Q: The target is an EthD domain-containing protein from Lachnospiraceae.

Target sequence: MIKFSVLYPYKKGAWFDSKYYSKHHIAPYRNDPLVKGIIVESGDYSRDFQNPPQYMCIAHFFYDSMEDLYLSRSPERVASQIKDNVNFTNITATNLVSQIPYYNITKLESAGQE

Starting minibinder sequence: SEEMIEELEDAYEKLVEADEDEKEEARNEFFDLTKEYAQNPDPGELERLVEIVVPMLLENEEIGAAYLERIS

The two are predicted to dock like this:
């Protein structure tokens, strides 16, 4: 299993609409059977609570293989997703692909429906 | 189309065979073609684009890594 992470670093003047991101921007990946899991992290605080966070958002997408990752993040999907960026952020994201040699999440539950 | 497939295959071969001095230009050519076809596909050609490009990314880890850098 591998993880694709998208990181939105804080910069002065940065804007990030986390509600739009979670509701709309990632919707294609929620509906993608190749995506085995999604975690969206919101950066609320720096260590000392006096400074902005290092990242306004970090999103993680889980895949069984690199092939599934490339199929899910095909050139077509990426072009569409890039067009949507202006609706929630002015941040240029970076990304990271990680191998997952160990996985144990026993206390994390799916997002609550209230 | 046959033209898209031929251009992508030619650009991919050029990139695989490029010397160190030519690799960056060859990468830009390949990914610029891929982006151009993804943004302005001829009718019915988008699935074909994916079918050609994904195996290329899997076959060559260096090219796959370069793709990931560009899709942020």
């Amino acid at each position: 299993m591998i993880k694709f992470s998208v990181l939105y670093p804080y910069k002065k003047g940065a804007w990030f609409d986390s509600k739009y991101y979670s509701k709309h921007h990632i919707a294609p990946y929620r509906n993608d059977p190749l995506v085995k899991g999604i975690i969206v992290e919101s950066g609320d605080y720096s260590r000392d609570f006096q400074n902005p966070p290092q990242y306004m958002c970090i999103a993680h997408f889980f895949y069984d293989s690199m092939e599934d990752l490339y199929l899910s993040r095909s050139p077509e999907r990426v072009a569409s997703q890039i067009k949507d960026n202006v609706n929630f952020t002015n941040i240029t994201a970076t990304n990271l692909v990680s191998q997952i040699p160990y996985y144990n999440i026993t206390k994390l539950e799916s997002a609550g429906q209230e | 189309s046959e033209e898209m497939i031929e251009e992508l295959e030619d650009a991919y071969e050029k990139l695989v065979e490029a010397d160190e001095d030519e690799k960056e230009e060859a990468r830009n050519e390949f990914f610029d073609l891929t982006k151009e076809y993804a943004q302005n596909p001829d009718p019915g050609e988008l699935e074909r684009l994916v079918e050609i490009v994904v195996p290329m990314l899997l076959e060559n880890e260096e090219i796959g890594a370069a793709y990931l850098e560009r899709i942020s």

Every structure and binding outcome discussed here is computed, not measured.

The first candidate has aspartate in place of binder Gly64, whose backbone hydrogen-bonds to target Tyr70, and serine in place of Leu68, which touches target Tyr70 and Val97 and makes a backbone hydrogen bond to Asn95. How is the predicted favourability of binding affected?

A: It drops sharply, and no reliable pose emerges. Aspartate may crowd a close approach, while serine gives up hydrophobic surface; either could be responsible.

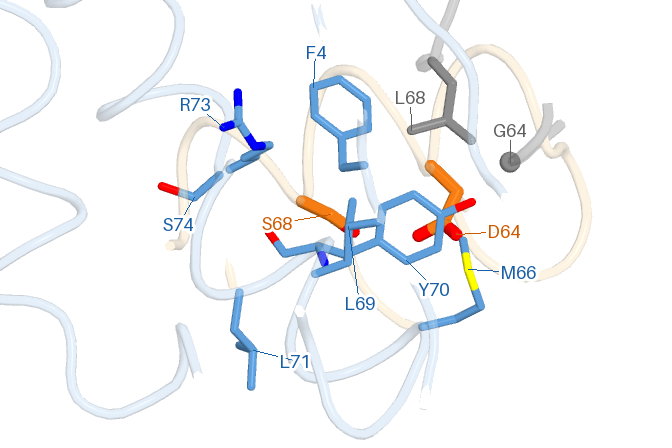
Aspartate at 64 and serine at 68, overlaid on the earlier pose near target Phe4 and Tyr70, with old side chains gray, new ones orange and target residues blue. Only one of the repeated predictions is pictured each time, with dashes for its possible hydrogen bonds; the text counts only contacts that most of the models share.

Q: Binder Leu57 rests against target Tyr70, and Leu58 against Met66, Glu67 and Tyr70. Would glutamate in place of Leu57 with valine in place of Leu58 outcompete the current lead?

A: No, it is predicted to lose badly, with its placement uncertain. Added charge and a shorter side chain could both spoil the nonpolar cover around target Tyr70.

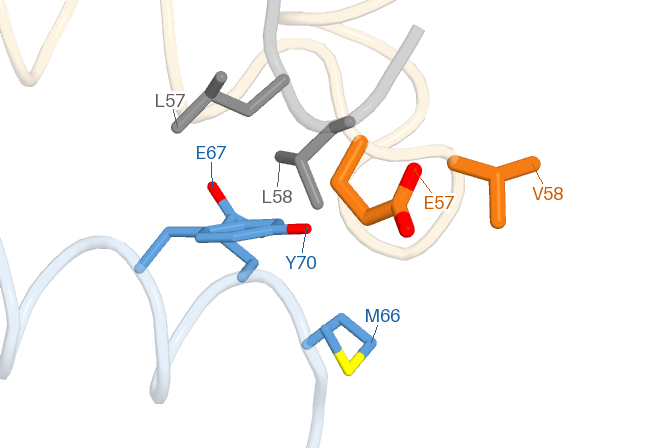
Glutamate at 57 and valine at 58, overlaid on the earlier pose by target Met66, Glu67 and Tyr70.

Q: Take alanine in place of both binder Thr34, which touches target Pro75, and Pro41, a loop residue without steady contact. Which binds more tightly, candidate or current lead?

A: The lead, by prediction. The candidate has no dependable pose, perhaps through lost packing or a looser loop.

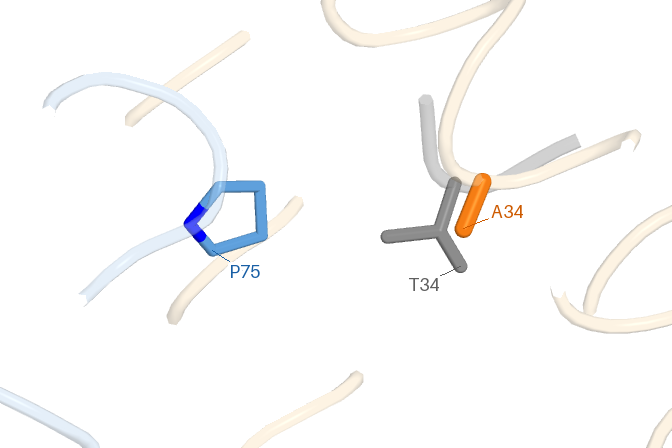
Alanine at 34 beside target Pro75.

Q: Binder Val54, in the third helix, meets target Tyr70 and Leu71. Does threonine in place of Val54 weaken or strengthen binding?

A: It weakens predicted binding and leaves the pose unsettled. Threonine has valine's shape but swaps a methyl for a hydroxyl, which may be costly to bury in this design.

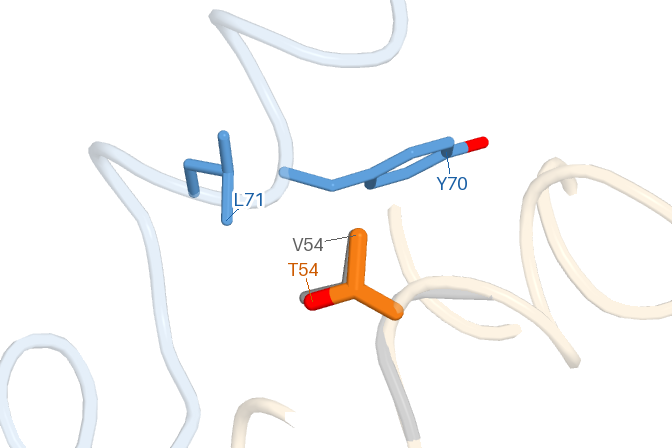
Threonine at 54 beside target Tyr70 and Leu71.

Q: Binder Leu46 touches target Glu76, while Tyr67 lies against target Tyr70 and Pro75 and hydrogen-bonds to the Arg73 backbone. How does lysine in place of both rate?

A: Most likely very harmful, with no trustworthy pose predicted. Lysine could in principle pair with target Glu76, but it cannot reproduce tyrosine's ring and hydroxyl.

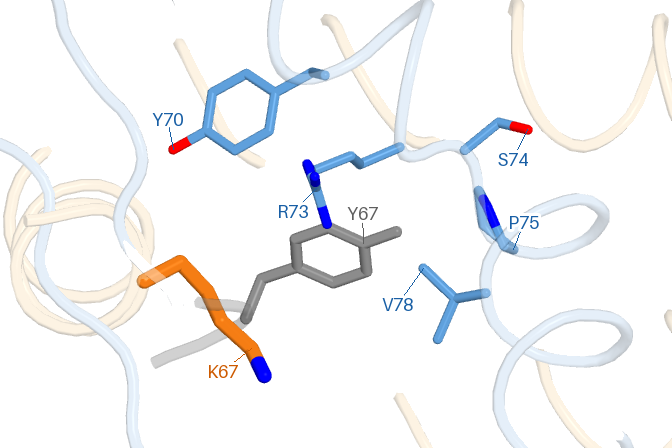
Lysine at 67, overlaid on the earlier pose near target Tyr70, Arg73 and Pro75.

Q: How does alanine in place of binder Thr34 alone, at the contact with target Pro75, affect the favourability of binding?

A: It goes down in the prediction, and the pose is unclear. This substitution hurts even with binder Pro41 intact, probably because alanine offers the target's proline ring less surface.

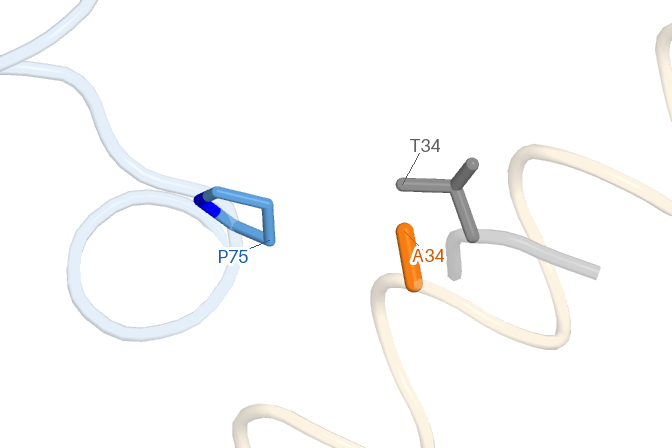
Alanine at 34 next to target Pro75.

Q: Would isoleucine in place of binder Gly64, with methionine in place of Tyr67, outcompete the current lead? Both original residues meet target Tyr70, and the tyrosine also reaches Arg73 and Pro75.

A: No, it is expected to fall far behind, without a clear binding position. Isoleucine may be too bulky, and methionine lacks the hydroxyl, but their effects cannot be separated.

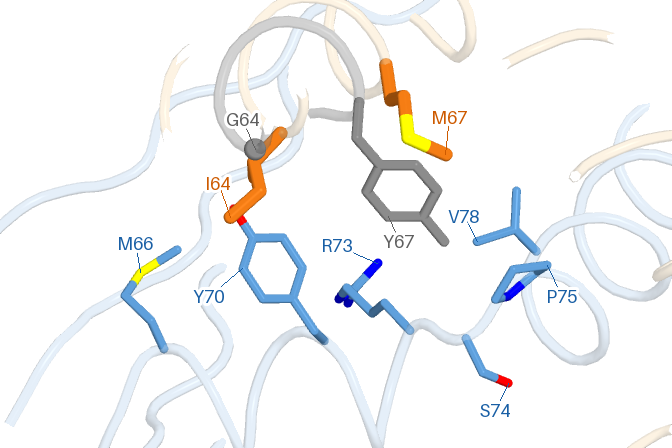
Isoleucine at 64 and methionine at 67, overlaid on the earlier pose near target Tyr70 and Arg73.

Q: With just phenylalanine in place of binder Tyr67, the residue bonded to target Arg73's backbone, does the candidate or the current lead bind more tightly?

A: The lead, by a wide predicted margin; the candidate cannot be placed reliably. Only the hydroxyl is removed, which suggests that its hydrogen bond is central and a ring alone is insufficient.

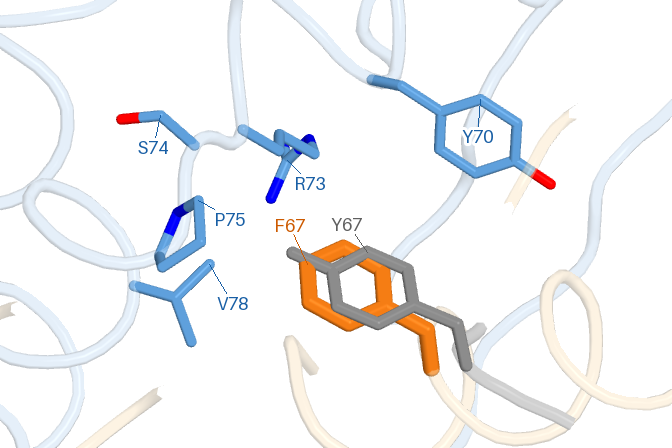
Phenylalanine at 67 near target Tyr70, Arg73 and Pro75.

Q: Binder Thr34 touches target Pro75, and Val50 touches Ser74. Does glycine in place of Thr34 with isoleucine in place of Val50 weaken or strengthen binding?

A: Predicted binding weakens, and the pose is doubtful. Glycine removes a side chain and tends to destabilise helices; isoleucine's share is unknown.

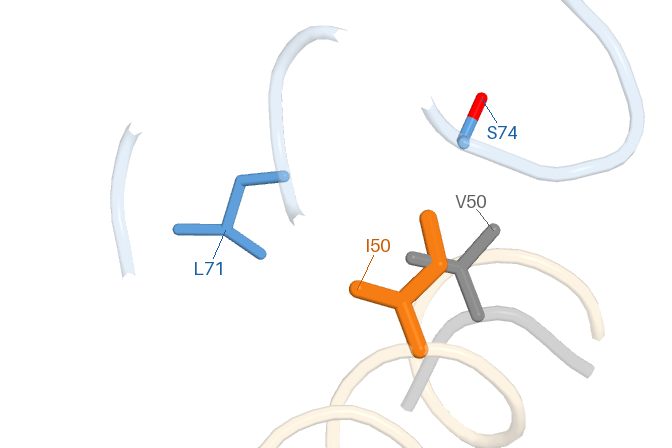
Isoleucine at 50 near target Leu71 and Ser74.

Q: Near the binder's C-terminus, Ile71 nestles against target Phe4, Arg73 and Val78. How does serine in place of Ile71 rate?

A: Beneficial, the prediction says, and this becomes the current lead. Serine keeps only the Val78 contact, but binder Leu49 gains target Pro75, Leu68 gains Leu69, and Ser72 gains Val6. A smaller residue may let its neighbours settle closer.

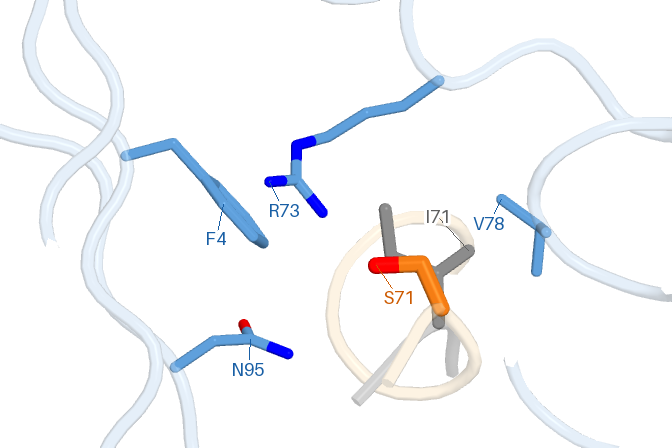
Serine at 71 among target Phe4, Arg73, Val78 and Asn95.

Q: Binder Ala38, in the second helix, now touches target Pro75 and Glu76. How does leucine in place of Ala38 affect the favourability of binding?

A: It falls steeply in the prediction, leaving no credible pose. The gap probably suits a methyl group and little more.

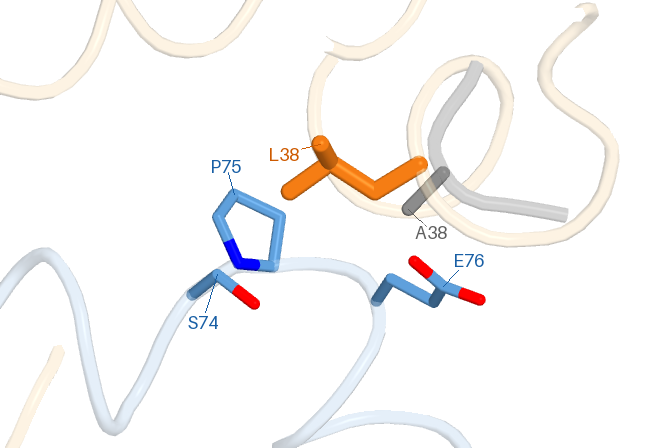
Leucine at 38, overlaid on the earlier pose by target Ser74, Pro75 and Glu76.

Q: Would arginine in place of binder Leu57 with isoleucine in place of Leu58 outcompete the current lead? Both leucines touch target Tyr70, and Leu58 also meets Met66 and Glu67.

A: No, a heavy loss is predicted, with the pose unresolved. As before, a charge at 57 accompanies a beta-branched residue at 58, and either might disrupt the packing.

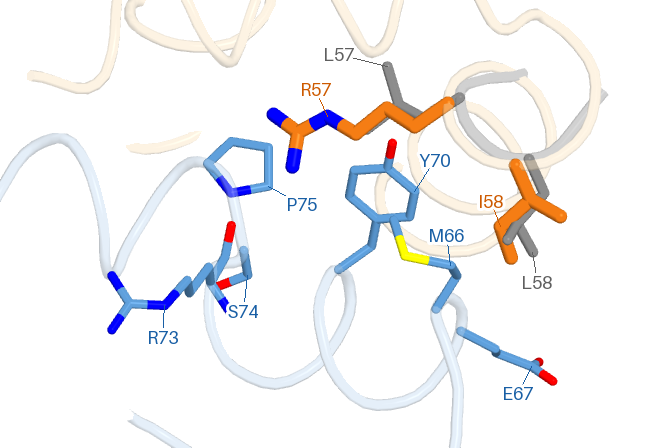
Arginine at 57 and isoleucine at 58, overlaid on the earlier pose by target Met66, Glu67 and Tyr70.

Q: Binder Leu68 contacts target Phe4, Leu69, Tyr70 and, through its backbone, Asn95; binder Arg70 grazes Val78 and Ile82. With asparagine in place of Leu68 and lysine in place of Arg70, which design binds more tightly?

A: The current lead is predicted far tighter, and the candidate's placement is unreliable. A polar amide among hydrophobic residues seems the likelier cause, though it is not tested alone.

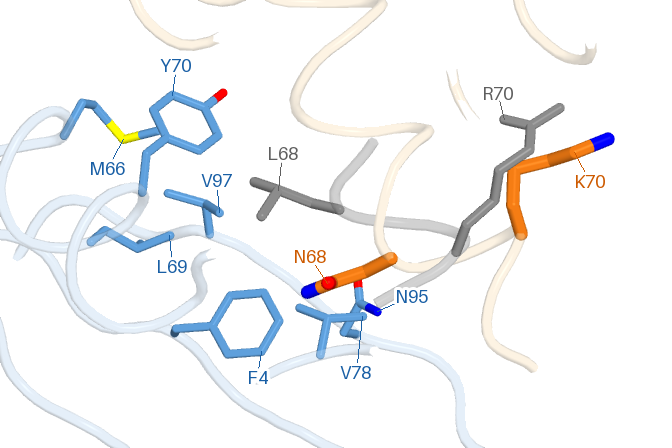
Asparagine at 68 and lysine at 70, overlaid on the earlier pose near target Phe4, Tyr70 and Val78.

Q: Binder Lys35 has no steady contact, and Arg70 only brushes target Val78 and Ile82. Does methionine in place of Lys35 with leucine in place of Arg70 weaken or strengthen binding?

A: It strengthens predicted binding, and both carry forward. Met35 reaches target Pro75, Val78 and Ala79, while Leu70 retains the light contacts. Binder Tyr67 shifts from Pro75 to Val78, and Ser72 loses Val6. Exchanging charges for hydrophobic groups plausibly suits this nonpolar patch, though neither substitution earns sole credit.

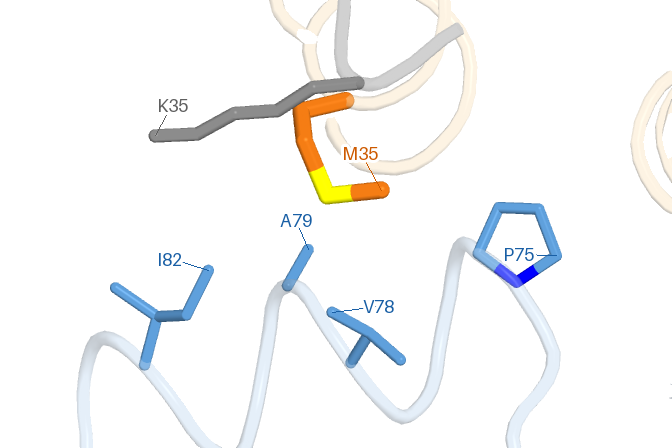
Methionine at 35 by target Pro75, Val78, Ala79 and Ile82.

Q: Binder Ala38 and Leu49 both touch target Pro75. How does leucine in place of Ala38 with phenylalanine in place of Leu49 rate?

A: Very harmful, according to the prediction. Both keep Pro75, with Leu38 adding target Val78 and Phe49 adding Ser74. Binder Val50 gains Leu71 and Ser71 bonds to Arg73, but Thr34 and Met35 lose Pro75, and Met35 loses Val78. The added bulk seems to displace useful neighbours.

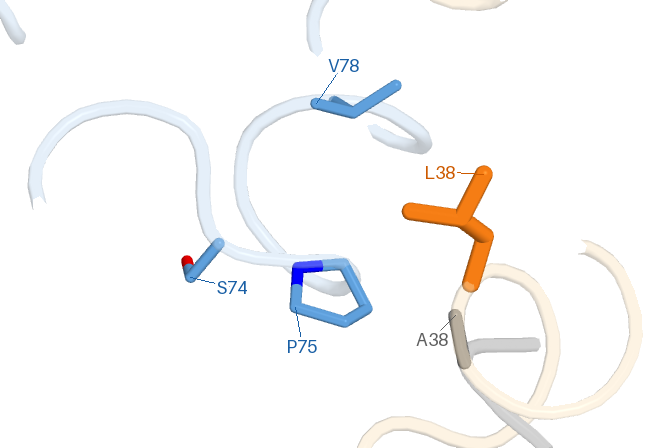
Leucine at 38 near target Ser74, Pro75 and Val78, with the old binder overlaid on the new pose.

Q: Binder Val54 touches target Tyr70 and Leu71, and Leu57 touches Tyr70. How do leucine in place of Val54 and isoleucine in place of Leu57 affect the favourability of binding?

A: It declines greatly in the prediction, although both keep their partners. Binder Leu58 loses target Met66, and Ser71 trades Val78 for a hydrogen bond to Arg73. These changes explain little, but shape may matter as much as hydrophobicity.

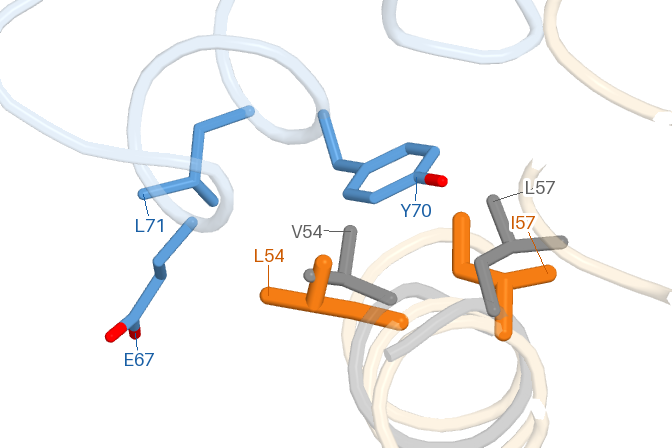
Leucine at 54 and isoleucine at 57 by target Glu67, Tyr70 and Leu71.

Q: Would valine in place of binder Leu70, which skims target Val78 and Ile82, outcompete the current lead?

A: No, it is expected to lose. Valine retains only a faint touch on Ile82; shorter reach or lower helix propensity could be the reason.

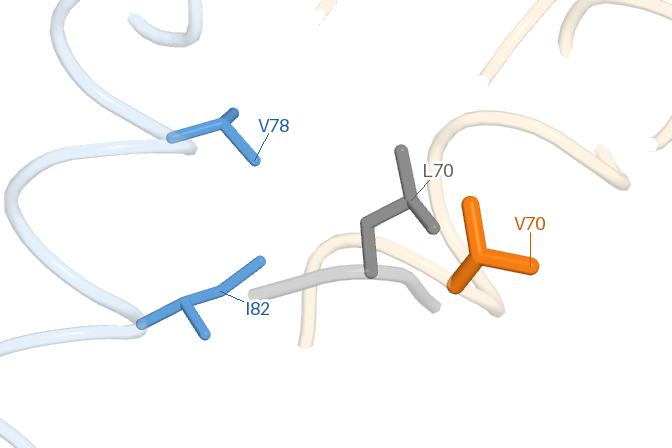
Valine at 70 near target Val78 and Ile82.

Q: Binder Glu17, in the first helix, has no steady contact, while Val54 meets target Tyr70 and Leu71. With glycine in place of Glu17 and threonine in place of Val54, which design binds more tightly?

A: The candidate, by prediction, so it becomes the current lead. Gly17 makes no steady contact, and Thr54 keeps only Leu71. Binder Ser71 leaves target Val78, touches Phe4 and hydrogen-bonds to Arg73 and Gln81. Threonine alone hurt earlier, so the glycine or the intervening substitutions may matter; the contacts do not settle which.

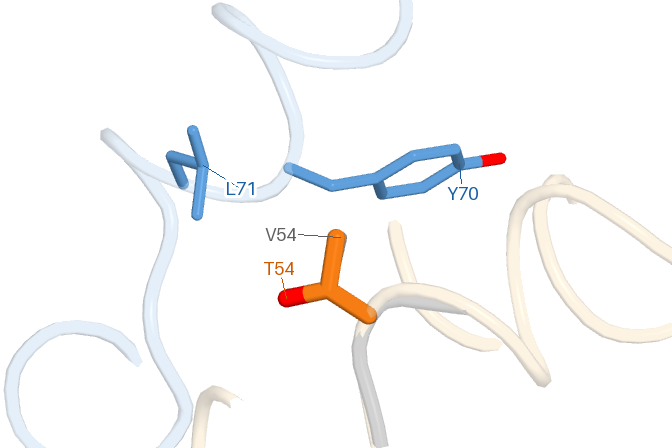
Threonine at 54 near target Tyr70 and Leu71.

Q: Binder Leu57 touches target Tyr70; Tyr67 touches Tyr70 and Val78 and hydrogen-bonds to the Arg73 and Ser74 backbone. Does arginine in place of Leu57 with isoleucine in place of Tyr67 weaken or strengthen binding?

A: It greatly weakens predicted binding, and no convincing pose remains. Losing the hydroxyl and putting charge against target Tyr70 could both contribute.

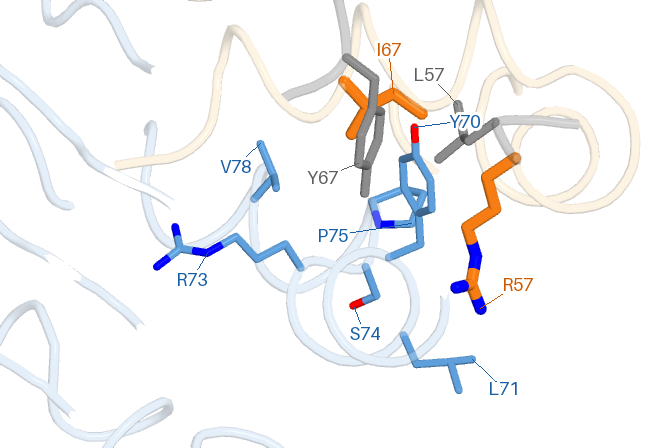
Arginine at 57 and isoleucine at 67 near target Tyr70, Arg73, Ser74 and Val78.

Q: Which design comes out best?

A: The one carrying Gly17, Met35, Thr54, Leu70 and Ser71, with a confidently modelled interface and much better predicted binding than the start.

Final sequence: SEEMIEELEDAYEKLVGADEDEKEEARNEFFDLTMEYAQNPDPGELERLVEIVTPMLLENEEIGAAYLELSS

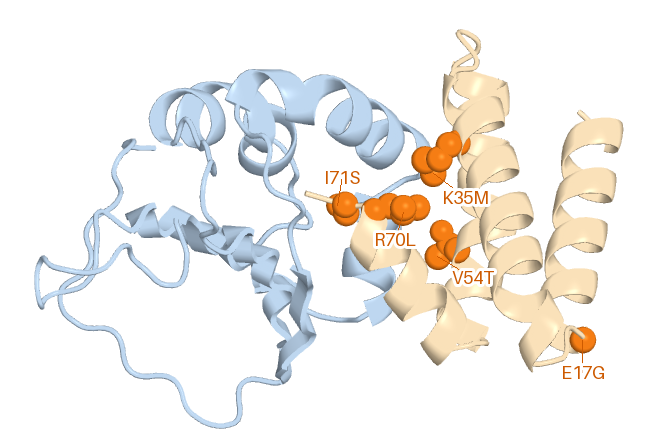
The final complex, with the target pale blue, the binder pale orange and side chains differing from the start as orange spheres.

Q: What does this target want from a binder?

A: The predictions favour surrounding target Tyr70 with binder leucines at 57, 58 and 68, glycine at 64, and tyrosine at 67, whose hydroxyl appears essential for bonding to the target's backbone. Around target Pro75 and Val78, they favour threonine at 34 and a small alanine at 38, with methionine at 35 and leucine at 70 supported as a pair. At the tail, they prefer serine to isoleucine at 71; in the final model it bonds to target Arg73, Gln81 and Asn95, while binder Ser72 bonds to Tyr21, His25, Gln81 and Asn85.

They disfavour bulk at 38, trimming 34 or 70, and replacing Tyr67. Charged or polar replacements around target Tyr70 generally fare badly, though mostly in paired substitutions, and threonine at 54 depends on its context.